# Mutating a minibinder against inorganic pyrophosphatase

A lone histidine sits near the start of a surface loop on inorganic pyrophosphatase, followed by a stretch that mixes oily leucines with acidic aspartates. This is the site our 80-residue helical minibinder faces. All structures and binding effects here are computed rather than measured, and they may be mistaken.

Target: MSLNNVPAGKSLPDDIYVVIEIPANADPIKYEVDKESGAVFVDRFMSAPMFYPCNYGYVNHTLSLDGDPVDVLVPTPYPLIPGSVIRCRPVGVLKMTDESGEDAKVVAVPHTKISKEYDHIQDVNDLPALLKAQITHFFERYKELESGKWVKVDGWEDAASARAEILSSYERAQNK

Starting binder: GRRLTEEDKKDILEIANEVSEEAGKGPLSEEDRQAIKDIFKERDKYNFLNVMKGVAKLLKKRYGKRAARRFLELYFERKQ

Predicted structure:
């Protein structure tokens, strides 16, 4: 079964599938799903010795304005293996600007069918404050050792904004 | 997946040319124009999404991330 065939979700934008590329709290290895083979490749070793604070992946069949699928962070009690797929519900989005323009990182929690431990998180203000701070810190700093690269985090937006980011990127991929 | 039309191909080449000129590189080179046409042939059987990703990746490599973003912004802005 190819990861390229994973649907975007059961019911967009509220009920999505996230293909995980990088495990939570993992060494700074940029894993990426190869579109041709469907395998998880090592793209590169990141220069900053920083752990990703959440599992990091994407929603298939979406096209963000940076040319890649929508990026999603997924908090879980344990790290998820690269290439796994988890059913999620979006709850917030971190907006940022880097040397190439605007970027967005959706935060989604496991769907209640996977775990009930996240049912109390319905919107961005329900996310733990320390977790939001760790995500902000990571994206502000993780390119710091790379010449000419920078990130300015613009702020957190709510679940409605996260859903809009997913839906517009899905519609763009369908060219509606 | 949505199939690529001849109108889509014309729009893609036109907008890629505009992006090249905005970046101060002049008209899209014949080499880059042909590379985009090769993407149309190679990825046409996959769908519209795969072609758009391929063109964005080419523009990113040739002109940088900002150019690839600009291409997508212009393309989808005009489809509205």
């Amino acid at each position: 079964m190819s990861l390229n065939n994973v649907p975007a979700g059961k019911s967009l934008p509220d009920d999505i599938y996230v293909v995980i590329e990088i495990p939570a709290n993992a060494d700074p290895i940029k894993y990426e799903v190869d579109k041709e083979s469907g395998a998880v490749f090592v793209d590169r070793f990141m220069s900053a010795p920083m752990f990703y604070p959440c599992n990091y992946g994407y929603v298939n069949h979406t096209l963000s304005l940076d040319g890649d699928p929508v990026d999603v962070l997924v908090p879980t009690p344990y790290p998820l293996i690269p290439g796994s797929v988890i059913r999620c519900r979006p709850v917030g989005v971190l907006k940022m600007t880097d040397e190439s323009g605007e970027d967005a990182k959706v935060v989604a929690v496991p769907h209640t069918k996977i775990s009930k431990e996240y049912d109390h998180i319905q919107d961005v203000n329900d996310l733990p404050a320390l977790l939001k701070a760790q995500i902000t810190h990571f994206f502000e700093r993780y390119k710091e050792l790379e010449s000419g690269k920078w990130v300015k985090v613009d702020g957190w937006e709510d679940a409605a904004s996260a859903r809009a980011e997913i839906l517009s990127s899905y519609e763009r991929a369908q060219n509606k | 997946g949505r199939r690529l039309t001849e109108e889509d191909k014309k729009d893609i080449l036109e907008i890629a040319n505009e992006v090249s000129e905005e970046a101060g590189k002049g008209p899209l080179s014949e080499e880059d124009r042909q590379a985009i046409k090769d993407i149309f042939k190679e990825r046409d059987k996959y769908n519209f999404l795969n072609v758009m990703k391929g063109v964005a990746k080419l523009l990113k490599k040739r002109y940088g991330k900002r150019a690839a973003r600009r291409f997508l912004e212009l393309y989808f802005e005009r489809k509205q």

Each round tests a binder mutation against the working design, the best version so far.

## Y75A

How would the binder fare with Y75A? Likely far worse. Tyr75, in helix 4, only grazes the target's Asn175, yet alanine leaves the complex without a reliable pose. So faint a contact doesn't explain the loss; perhaps the ring supports the binder's own fold.

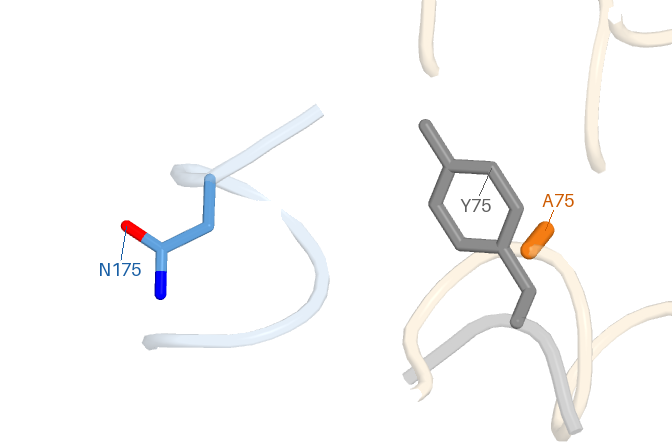
Y75A near target Asn175, with the old side chain gray, the new one orange and the target's residues blue. Here and below, any dashes link polar atoms that lie close in one sampled model; the text goes by what most predictions agree on, which may be fewer bonds.

## Y75K

Does Y75K tend to improve binding or spoil it? It is predicted to spoil it. Lysine offers length but replaces the aromatic ring with a flexible, charged chain, and the binder's placement is again uncertain.

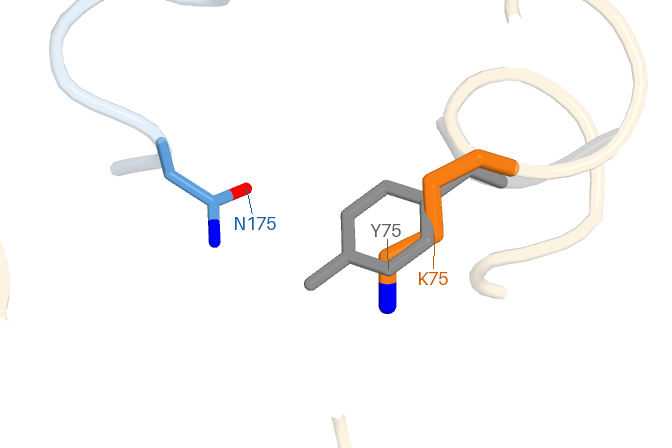
Y75K beside target Asn175.

## F76M

What does F76M do to affinity? Predicted affinity drops sharply. Phe76, in helix 4, rests against the target's Leu63 and Arg172. Methionine is also hydrophobic, but it yields no dependable pose from which to read a cause.

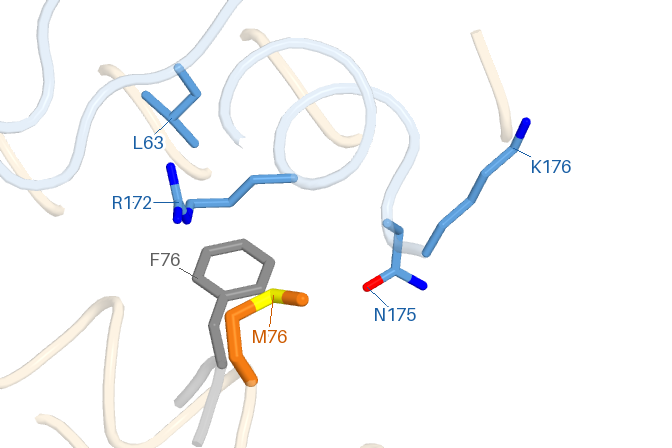
F76M with target Leu63, Arg172, Asn175 and Lys176.

## L49F

Is L49F an improvement or a regression? A predicted regression. Leu49, in helix 3, nestles among the target's His61, Leu63 and Ala173. With phenylalanine no clear docking emerges, suggesting that this spot needs a particular shape as well as greasiness.

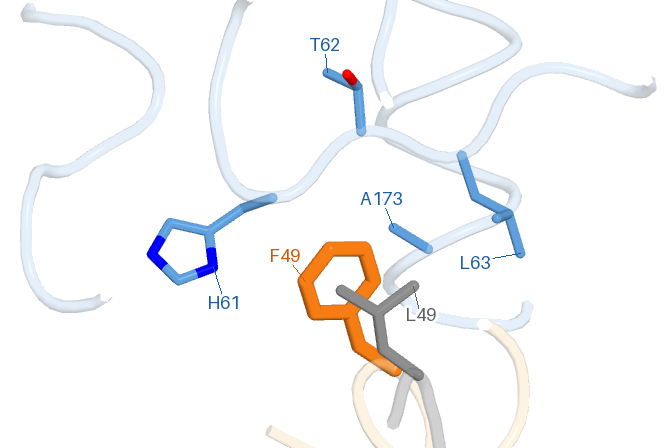
L49F among target His61, Thr62, Leu63 and Ala173.

## K53W

Were the binder to carry K53W, how would it do? Likely better. Lys53, in helix 3, merely brushes the target loop. Tryptophan lies against the target's Lys35 and Pro69 and hydrogen-bonds to the backbone of its Thr62, a plausible fit for a broad ring bearing an NH group.

Nearby, binder Ala56 now meets target Gly67, while binder Lys60 gains a hydrogen bond to the target's Asp66 backbone and a salt bridge to its Asp68. K53W joins the working design.

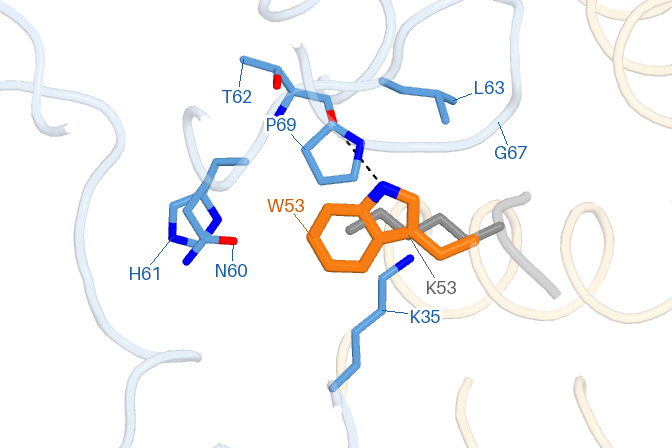
K53W with target residues including Lys35, Thr62 and Pro69.

## R69V

Does R69V help or hurt binding? It is expected to hurt. Arg69, in helix 4, touches the target's Leu65, Gly101 and Glu102 and hydrogen-bonds to that glutamate's backbone. Valine reaches only target Asp66. Binder Lys65 gains a salt bridge to target Asp103 and escapes the like charge of target Lys143, but that apparently cannot replace arginine's reach.

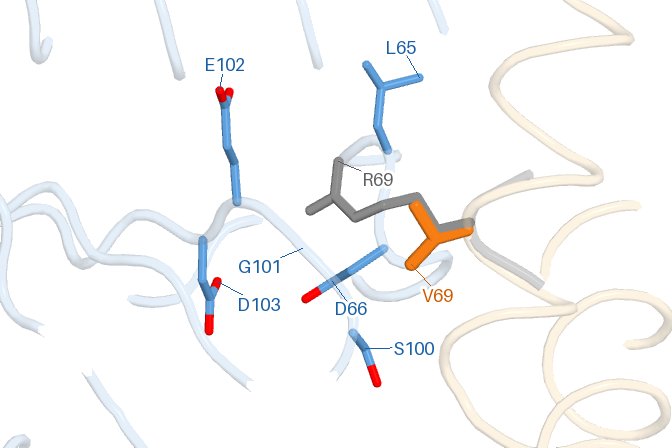
R69V with target residues including Leu65, Asp66 and Glu102.

## Y75F

How does Y75F affect affinity? No discernible change is predicted. Phenylalanine skims target Asn175 just as tyrosine does, and binder Arg2 picks up target Gln174. Set beside alanine and lysine, this suggests that the ring matters and the hydroxyl is dispensable. Tyr75 stays.

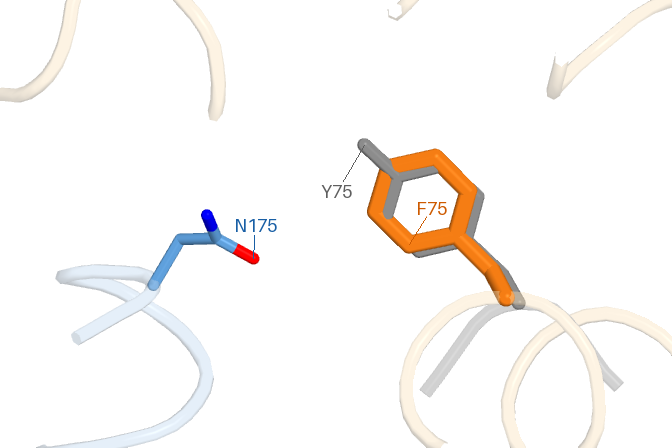
Y75F next to target Asn175.

## K79H

Is K79H a step forward or back? Neither; predicted binding is on par. Lys79, late in helix 4, hardly reaches target Asn175, and histidine makes no lasting contact, so little seems to be at stake. The lysine remains.

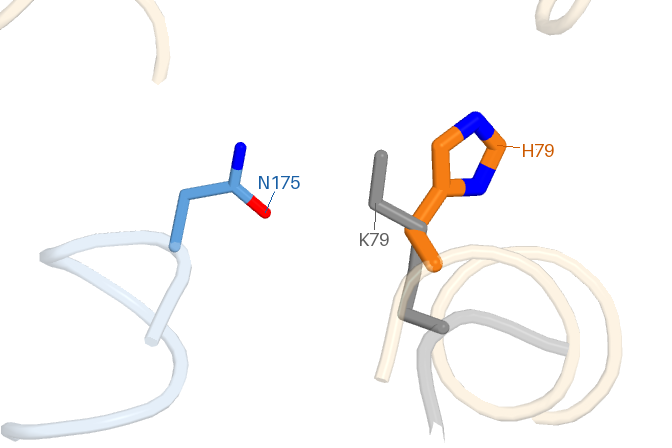
K79H near target Asn175.

## L49N

How would an L49N binder compare with the working design? Likely far worse. Asparagine keeps the contact with target Ala173 but loses His61 and Leu63. Though close to leucine in size, it is probably too polar for this patch.

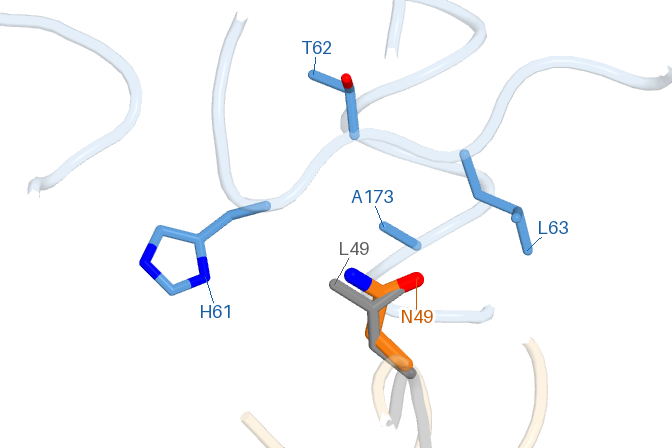
L49N with target His61, Thr62, Leu63 and Ala173.

## L49Y

Does L49Y strengthen or weaken binding? It is predicted to weaken it greatly. Tyrosine contacts the target's His61, Thr62 and Ala173, even hydrogen-bonding to the His61 backbone, but gives up Leu63. Binder Trp53 and Lys60 also lose their hydrogen bonds to the target backbone. As with phenylalanine, the ring may be too bulky.

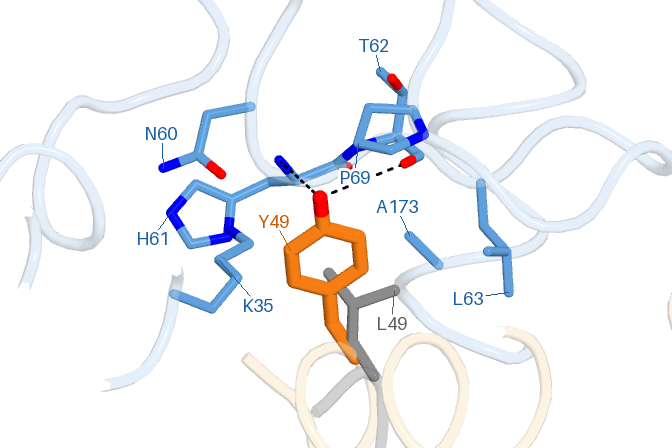
L49Y with target residues including His61, Thr62 and Ala173.

## A68V

What is the effect of A68V on affinity? Predicted affinity increases. Ala68, in helix 4, scarcely meets target Leu65, whereas the larger valine settles against target Asp66, plausibly filling a gap.

Binder Lys65 now also touches Asp66, forms a backbone hydrogen bond with target Ser100, and trades its closeness to target Lys143 for a salt bridge with Asp103. Binder Arg69 loses its hold on target Glu102, seemingly an affordable cost. A68V is carried forward.

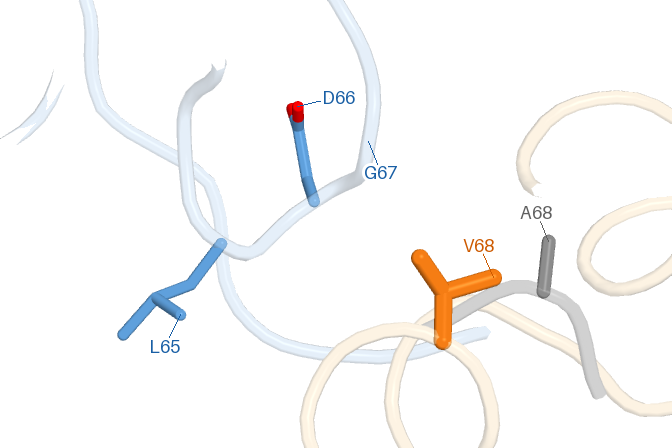
A68V beside target Leu65, Asp66 and Gly67.

## E21K

Is E21K a gain or a loss? Neither, by prediction. This helix 1 position has no stable target contact with either side chain, which may be why reversing its charge matters so little. Glu21 stays.

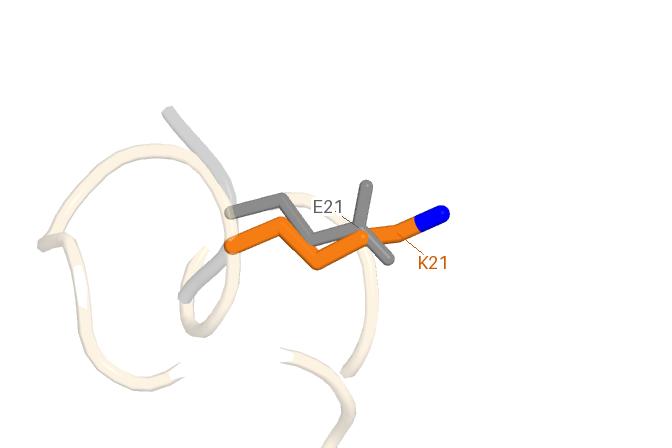
E21K, with no target residue close enough to draw.

## F76R

How would the binder fare with F76R? Likely better. Phenylalanine's packing against target Leu63 and Arg172 disappears, and arginine only grazes target Lys176, so the contacts don't explain the gain. Methionine was tried here on an earlier design, which complicates any comparison. F76R enters the working design.

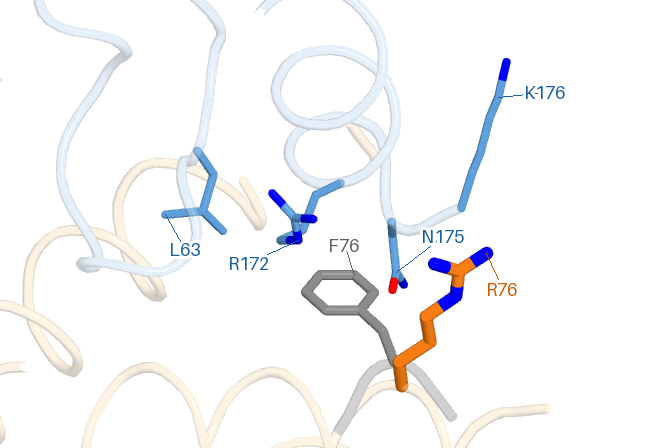
F76R with target Leu63, Arg172, Asn175 and Lys176.

## R66M

Does R66M tend to improve or spoil binding? It is expected to spoil it. This helix 4 position keeps its backbone hydrogen bond with target Ser100, but methionine loses arginine's contact with target Gly101. Removing a positive charge beside an acidic stretch may also contribute.

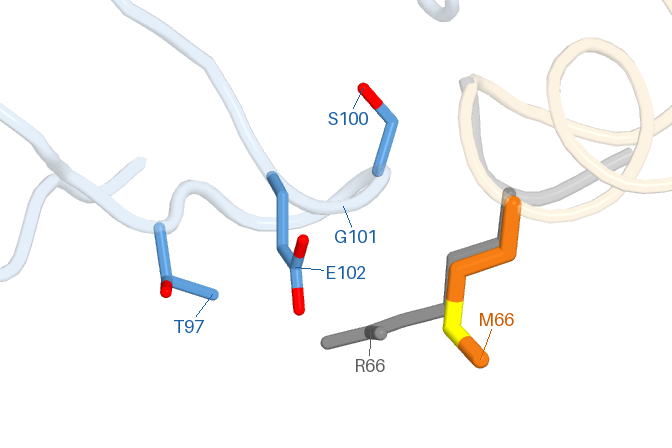
R66M with target Thr97, Ser100, Gly101 and Glu102.

## G64K

What happens to affinity with G64K? Computed affinity decreases. Gly64, in the loop before helix 4, lightly touches target Ser100, and lysine packs against it. Binder Arg2 and Leu72 also gain contacts with target Asn175 and Arg172, respectively. Added contacts don't account for a decline; the turn may need glycine's backbone freedom.

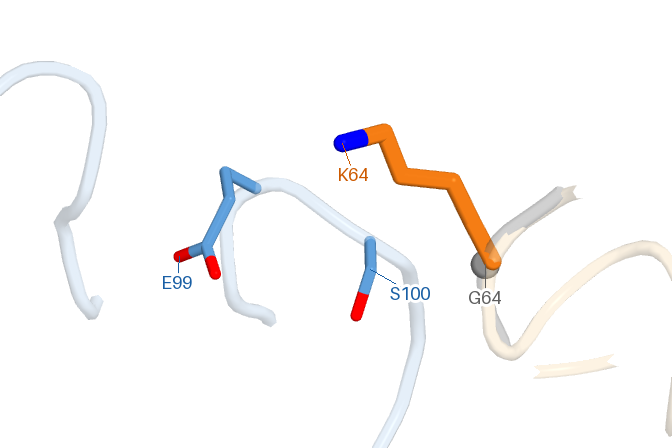
G64K near target Glu99 and Ser100.

## L72R

Is L72R an improvement or a regression? A large predicted regression. Leu72, in helix 4, sits against the target's Leu63 and Leu65. Arginine leaves no trustworthy pose, probably because a charge is costly to bury against leucines.

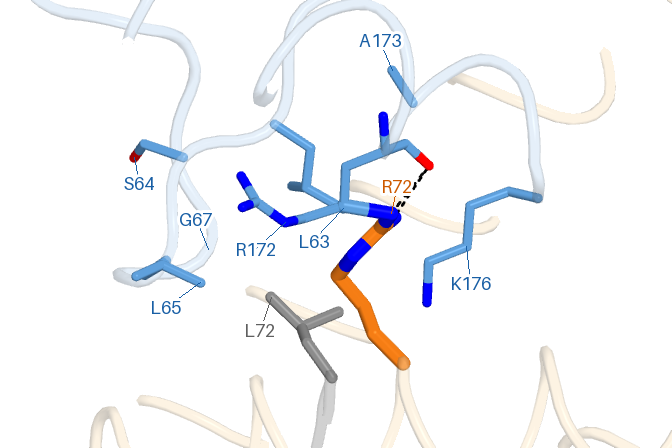
L72R with target residues including Leu63, Leu65 and Arg172.

## K53W+A68V+F76R

The best design overall carries K53W+A68V+F76R. It is predicted to bind far better than the starting binder, with a confidently modelled interface.

Final binder: GRRLTEEDKKDILEIANEVSEEAGKGPLSEEDRQAIKDIFKERDKYNFLNVMWGVAKLLKKRYGKRAVRRFLELYRERKQ

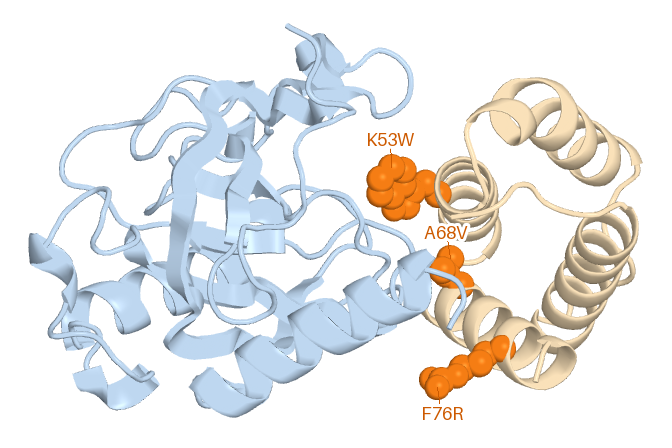
The final complex, with the target pale blue, the binder pale orange and the side chains changed by K53W+A68V+F76R as orange spheres.

## What this target wants

At the hydrophobic center, the predictions favor leucines at binder positions 49 and 72, which together cover the target's His61, Leu63, Leu65 and Ala173. They also favor tryptophan at 53, bonded to the target's Thr62 backbone, and compact valine at 68, against target Asp66.

Around that center, the modelled interface pairs long, positive side chains with the target's acids: binder Arg43 with Glu36, Lys60 with Asp68, Lys65 with Asp98 and Asp103, and Arg69 with Glu102. Arginine is also preferred at binder position 66. For less clear reasons, so are arginine at 76, glycine at 64 and an aromatic ring at 75.

The predictions argue against bulky rings or a polar amide at 49, a positive charge at 72, and hydrophobic replacements for binder Arg66 or Arg69.